# Side-chain replacements in a minibinder against a DUF4304 protein

The target is a DUF4304 domain-containing protein from Sphingomonadaceae.

Target sequence: MAYAETTTVAVEKSIAEIIGLLKKAGAVRIGQVEEPGSFTIEFFLSDRRIRFCVILPAIDEMPSVDGRGSTLTAQRRRDILAQRHRQRARALLLVIKAKLESVESRVETFEQAFLANVVLPGGATVYDSISAPIADQYAGGTPGQLRLESGGR

Starting binder sequence: SDADISVDATATEDGRVLTLSVRAEADGVTYNITIILEADPATEDEDAEFVRAFLYPIFLERNRRLLIRVFRRLAEATGNPAYREFADEVEQ

Predicted structure:
């Protein structure tokens, strides 16, 4: 079951809500970009640059038939796509809000809560740098081998 | 007018927030960018560095010339010469 599966809130409004939440939390530098296939929010808070890049589904990932097997029109597929985009923007709002609440309630430090999304000096996030080394260790790598890699957005 | 780039810098009514709006289009791709900064001369250098670091991964490898033009328009819109310097760095 996906969060906000039936939301009617526009992507732009959800992004504005995220920006408002970040301002309330004390962020003074916030960037947002919308591109085909993704949207990105970056901000500076607690002496760290944080990036969330959300990959959006494409039209070719939408179903071609409904639950009864009837072919969906191109317009119906575009409507489903728009709904998936709205849902993902609402999901990001939930994630950021939860991380900020976790910090406020001292479940986590700011650094712990946002670690994966911290932007390193080379421009990659911690996640972008560490995900492949972690996967290698699970695929049979030597314990204790972990290194950071440059990459990502 | 340059239909493939639009850059605006707007201060809020209380003068504390500066919003940069960039719309750019190249090769059928449209970028809609909003950057929110403090409207504070004391932090202009930090603000410009934030903007540079935000825009570089969006444009540098995909459309270097577009990035140069965006920085030059930001220098004009904000009056901050740091953006002109960034444009010159990218051009080199």
């Amino acid at each position: 079951m996906a969060y906000a599966e039936t939301t009617t809130v526009a992507v732009e409004k959800s992004i504005a809500e995220i920006i408002g939440l970040l301002k309330k939390a004390g962020a003074v530098r916030i960037g947002q970009v919308e591109e085909p296939g993704s949207f990105t929010i970056e901000f500076f808070l607690s002496d760290r640059r944080i990036r969330f890049c959300v990959i959006l589904p494409a039209i070719d990932e939408m179903p071609s038939v409904d639950g009864r097997g009837s072919t969906l029109t191109a317009q119906r597929r575009r409507d489903i796509l728009a709904q998936r985009h709205r849902q993902r923007a609402r999901a990001l709002l939930l994630v950021i809000k939860a991380k900020l609440e976790s910090v406020e309630s001292r479940v986590e430090t700011f650094e712990q809560a946002f670690l994966a999304n911290v932007v390193l000096p080379g421009g990659a996030t911690v996640y972008d740098s560490i995900s492949a080394p972690i996967a290698d260790q699970y695929a049979g790598g030597t314990p204790g081998q972990l290194r950071l890699e440059s990459g990502g957005r | 007018s340059d239909a493939d780039i639009s850059v605006d810098a707007t201060a809020t009514e209380d003068g504390r927030v500066l919003t940069l709006s960039v719309r750019a289009e190249a090769d059928g791709v449209t970028y809609n960018i909003t950057i929110i900064l403090e409207a504070d001369p004391a932090t202009e250098d930090e603000d410009a560095e934030f903007v540079r670091a935000f825009l570089y991964p969006i444009f540098l490898e995909r459309n270097r010339r577009l990035l140069i033009r965006v920085f030059r328009r930001l220098a004009e819109a904000t009056g901050n010469p740091a953006y002109r310097e960034f444009a010159d760095e990218v051009e080199q």

All structures and binding effects here were computed rather than measured, and could be mistaken.

## Step 1: N32→T/I33→F

In the binder's third strand, N32 made a backbone hydrogen bond with target E34, and I33 lay against target V33. The variant was predicted to engage the target less strongly than the starting design, the current lead. Both contacts survived, so they did not explain the decline.

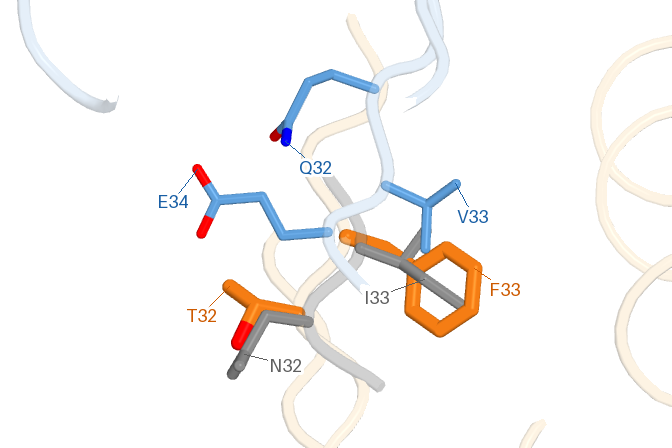
Binder N32→T/I33→F beside target Q32, V33 and E34, with old side chains gray, new ones orange and target residues blue. Here and below, any dashes link polar atoms that lie close in one sampled model; the text counts only contacts that most of the models share.

## Step 2: Y31→H/F50→R

Binder Y31, in strand 3, rested on target E35, while F50, in helix 1, covered target R29, I30, G31, F43 and R49. The modelled interaction was weakened. H31 added a hydrogen bond to E35, but R50 touched only target R29 and F44. Losing the ring and putting two positive charges together probably hurt, although the replacements were not separated.

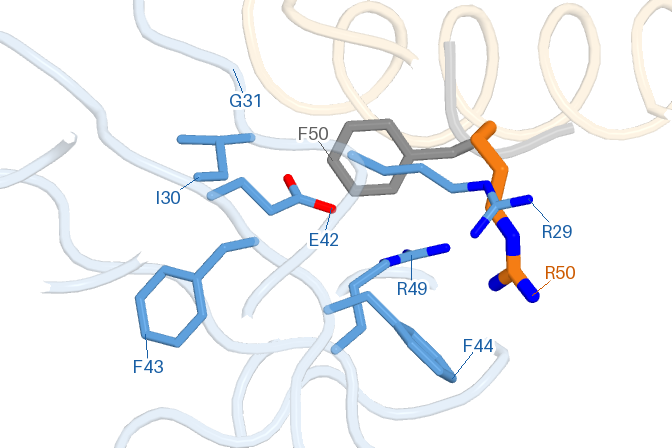
Binder F50→R among target R29, I30, G31, F43 and R49.

## Step 3: L37→H

Binder L37, in strand 3, leaned on target R29. Histidine brought no appreciable predicted change from the current lead. It kept that contact, suggesting that leucine was not essential. Nearby, binder T34 gained a hydrogen bond to target Q32, and binder I36 left target I19.

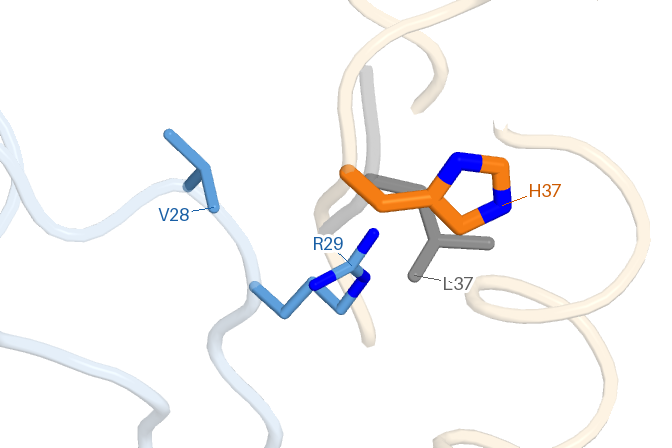
Binder L37→H near target V28 and R29.

## Step 4: F54→L

Binder F54, in helix 1, spanned target G31, Q32, V33 and E42. The replacement was about neutral for predicted binding. Leucine still reached V33 and E42, so a smaller hydrophobic side chain apparently sufficed.

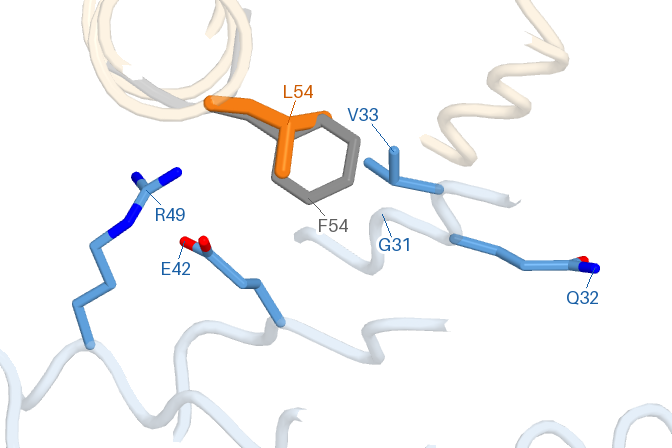
Binder F54→L facing target G31, Q32, V33 and E42.

## Step 5: N32→S

This step returned to binder N32 and its backbone bond with target E34. Serine made little difference to predicted binding. The bond persisted, as it had with threonine, which made sense for a contact that used no side-chain atoms.

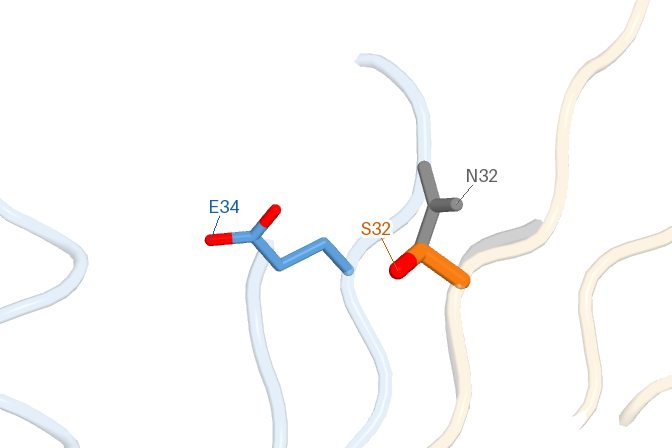
Binder N32→S opposite target E34.

## Step 6: I36→D/F54→N

Binder I36, in strand 3, touched the target's helical I19 and shared a backbone bond with target I30; F54 covered target G31–V33 and E42. The pair yielded a binder expected to grip far less firmly than the current lead. D36 kept the backbone bond and formed a salt bridge with target K23, while N54 hydrogen-bonded to E42. These polar contacts probably could not repay the lost hydrophobic packing, though each replacement's share was unknown.

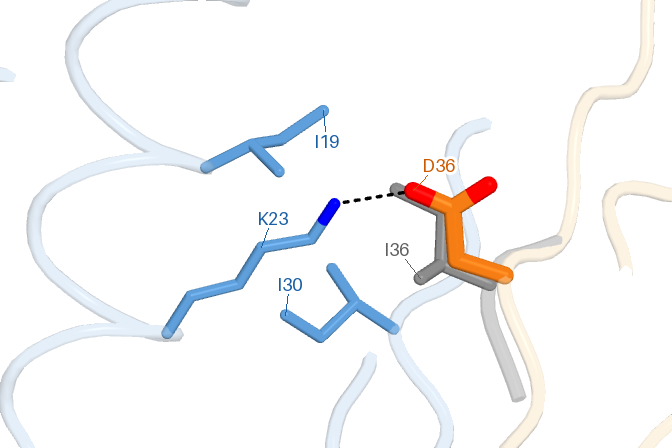
Binder I36→D near target I19, K23 and I30.

## Step 7: I36→P

Binder I36, with its I19 contact and I30 backbone bond to the target, was now replaced alone. The variant engaged the target far less strongly in the prediction. Proline touched target K23 and I30, but the bond was gone. Lacking an amide hydrogen, it probably disrupted the strand pairing, although the aspartate variant had shown that keeping this bond was no guarantee.

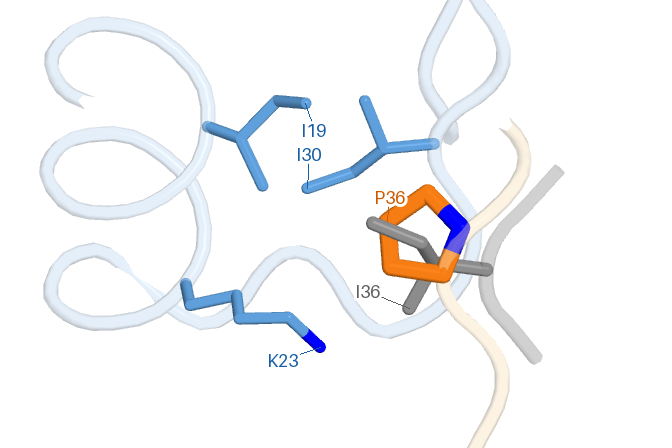
Binder I36→P beside target I19, K23 and I30.

## Step 8: I35→E/L37→E

In strand 3, binder I35 only grazed target I30 and G31, and L37 met target R29. The predicted interaction was greatly weakened. The binder could not be placed reliably, leaving no contacts to interpret. Two charges on the same face of the strand may have disturbed its packing.

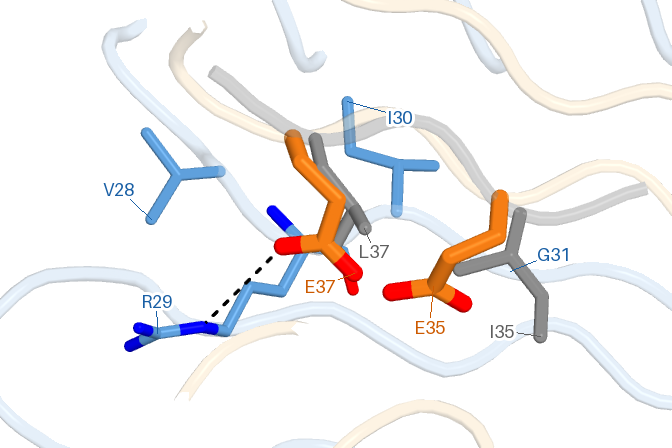
Binder I35→E/L37→E with target V28, R29, I30 and G31.

## Step 9: E46→Y

Binder E46, in helix 1, just brushed target R29. Tyrosine left predicted binding level with the current lead. It found no lasting target contact, and a new backbone bond between binder E38 and target V28 brought no clear gain. Position 46 seemed peripheral.

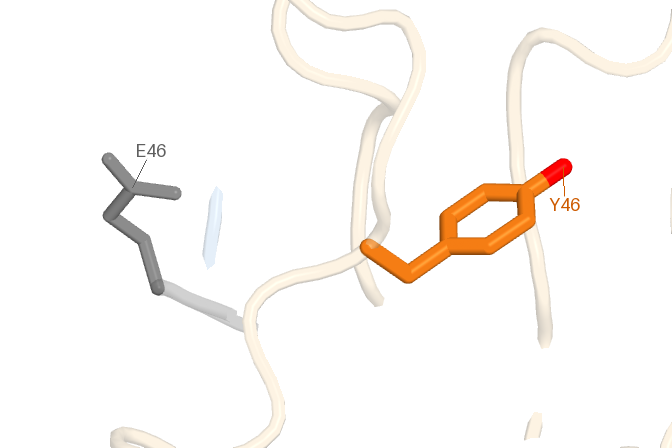
Binder E46→Y, with the old binder laid onto the new pose and no target residue close enough to draw.

## Step 10: Y31→F

Binder Y31 lay against target E35. Removing its hydroxyl was roughly neutral for computed binding. Phenylalanine held the same contact, suggesting that the hydroxyl contributed little. The hydrogen bond from binder T34 to target Q32 also reappeared.

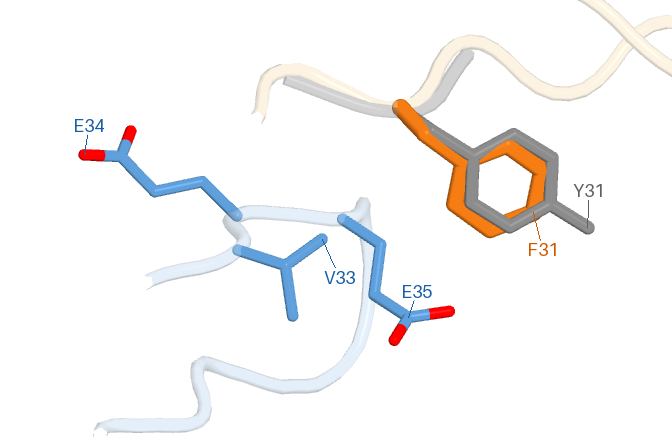
Binder Y31→F near target V33, E34 and E35.

## Step 11: F50→H/R62→P

Both positions were in helix 1, where binder F50 covered the patch around target R29–G31 and R62 formed a salt bridge with target E35. The pair hurt predicted binding. H50 touched only R29, hydrogen-bonding to it, and P62 made no persistent target contact. Reduced packing, the lost bridge or proline's strain on the helix could each have contributed, despite a new salt bridge from binder E46 to R29.

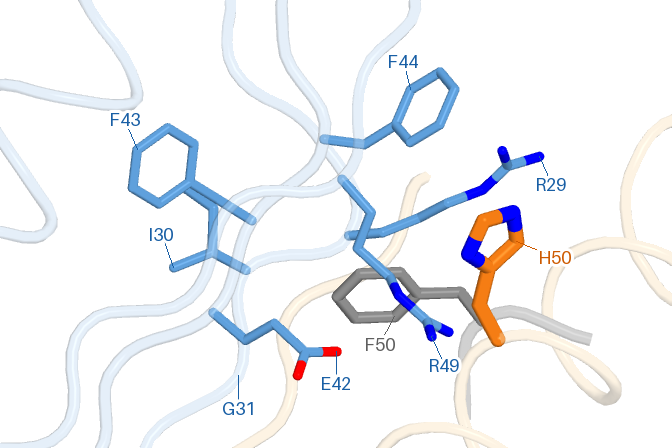
Binder F50→H among target R29, I30, G31, F43 and R49.

## Step 12: A48→L/N63→D

Neither binder A48, in helix 1, nor N63, in a loop, touched the target consistently. The resulting binder was predicted to grip more firmly, and it became the current lead. Both new residues also stayed off the interface, although binder D47 now nestled against its salt-bridge partner, target R29. The contacts hardly explained the gain. An effect on the binder's own fold was possible, and neither replacement could be credited alone.

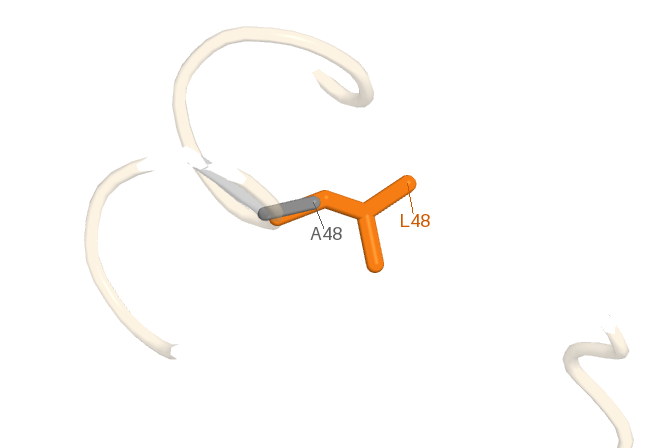
Binder A48→L, with no target residue close enough to draw.

## Step 13: F50→L

In the current lead, binder F50 touched target R29, I30, G31, E42 and R49. The leucine variant was predicted to engage the target far less strongly. It reached only the two arginines, and binder D47 lost its packing against R29. Hydrophobicity alone seemed insufficient: like arginine and histidine earlier, leucine failed to cover I30 and G31. A broad, nonpolar ring probably suited the flat surface left by the glycine.

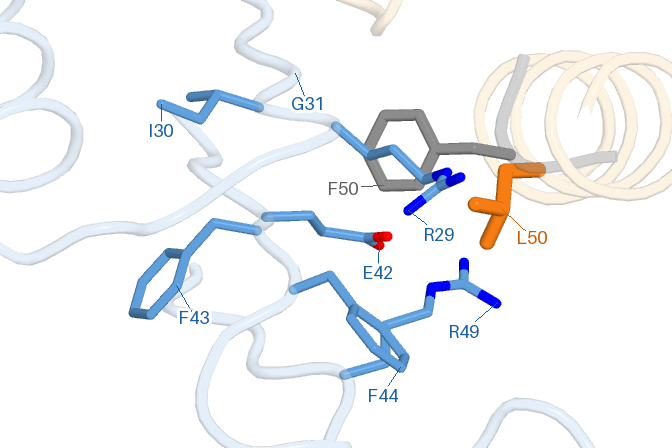
Binder F50→L among target R29, I30, G31, E42 and R49.

## Step 14: E38→P

Binder E38, at the end of strand 3, touched target V28. With proline, the modelled interaction was strengthened, and this variant became the current lead, retaining A48→L/N63→D. P38 met both V28 and R29 of the target, although binder I36 left target I19 and D47 lost its packing against R29. Here proline may have stiffened the strand's end, and no backbone bond to the target was sacrificed, unlike at position 36.

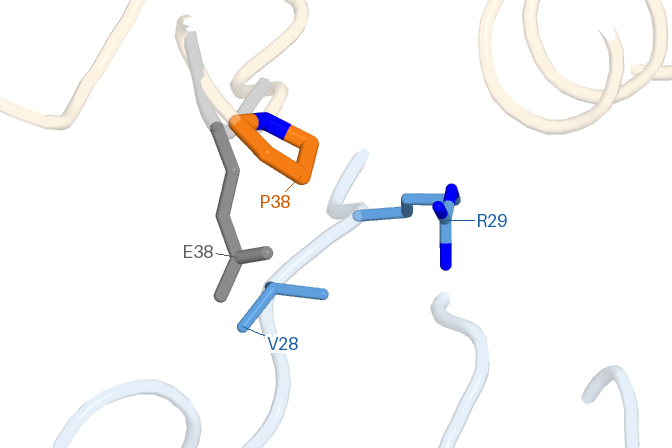
Binder E38→P beside target V28 and R29.

## Step 15: F50→L/F54→Y

Binder F50 now touched target R29–G31, F43, F44 and R49, and F54 touched target G31–V33 and E42. The pair was a large predicted regression from the current lead. L50 kept only R29 and F44, and Y54 only G31 and E42. F50→L alone had been similarly costly, so it probably accounted for much of the loss, leaving tyrosine's effect uncertain.

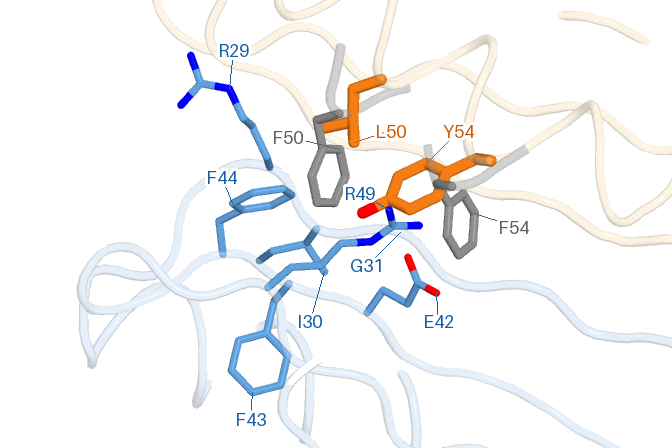
Binder F50→L/F54→Y facing target R29, I30, G31, E42, F43, F44 and R49.

## Step 16: F54→L

Binder F54, still spanning target G31–V33 and E42, was replaced in the current lead. Leucine was again about neutral for predicted binding. It retained only E42, and the salt bridge from binder R62 to target E35 disappeared, while binder I36 regained target I19. Neither the ring nor that bridge seemed essential.

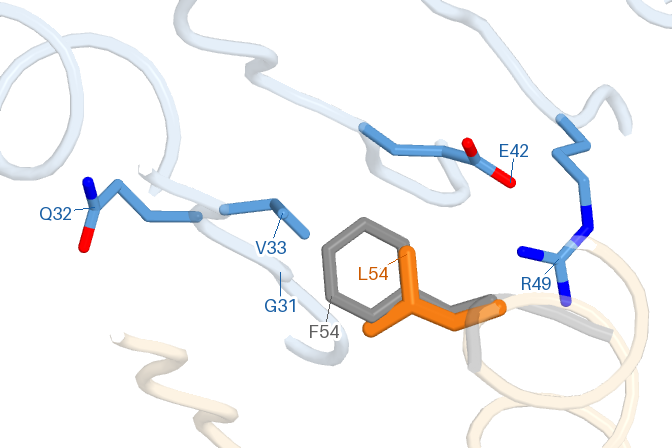
Binder F54→L near target G31, Q32, V33 and E42.

## Step 17: I58→A

Binder I58, in helix 1, rested against target V33. Shortening it to alanine hurt predicted binding. A58 no longer reached the target reliably, so the likely cost was the lost hydrophobic cover over V33.

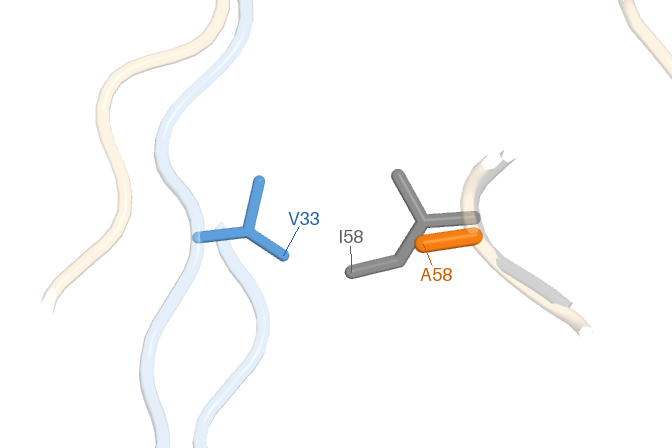
Binder I58→A opposite target V33.

## The final design and what the target wants

The best design came from step 14 and carried E38→P/A48→L/N63→D. It was predicted to bind better than the starting design, with a confidently modelled interface.

Final binder sequence: SDADISVDATATEDGRVLTLSVRAEADGVTYNITIILPADPATEDEDLEFVRAFLYPIFLERDRRLLIRVFRRLAEATGNPAYREFADEVEQ

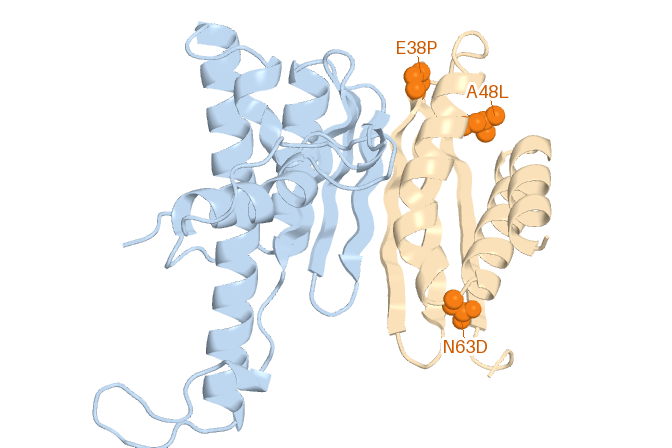
The final complex, with the target pale blue, the binder pale orange and side chains that differ from the start as orange spheres.

The predictions favored a binder strand paired along the target's exposed strand, with backbone bonds from binder 32, 34 and 36 to target E34, Q32 and I30. Isoleucine was preferred at binder 36, and proline at 38, beside target V28 and R29. On the binder's helix, they favored phenylalanine at 50 over target R29–G31 and a sizeable hydrophobic residue at 58 against target V33. Binder 54 accepted phenylalanine or leucine. Leucine at 48 and aspartate at 63 were favored as a pair, for unclear reasons.

Binder D47 and R62 supplied salt bridges to target R29 and E35, though the latter seemed dispensable. Binder positions 31, 32, 37 and 46 tolerated the single replacements tried. The predictions disfavored leucine at 50, alanine at 58, proline at 36 and paired glutamates at 35 and 37. They also argued against trading the central hydrophobic packing for polar contacts, even when those formed new hydrogen bonds or salt bridges.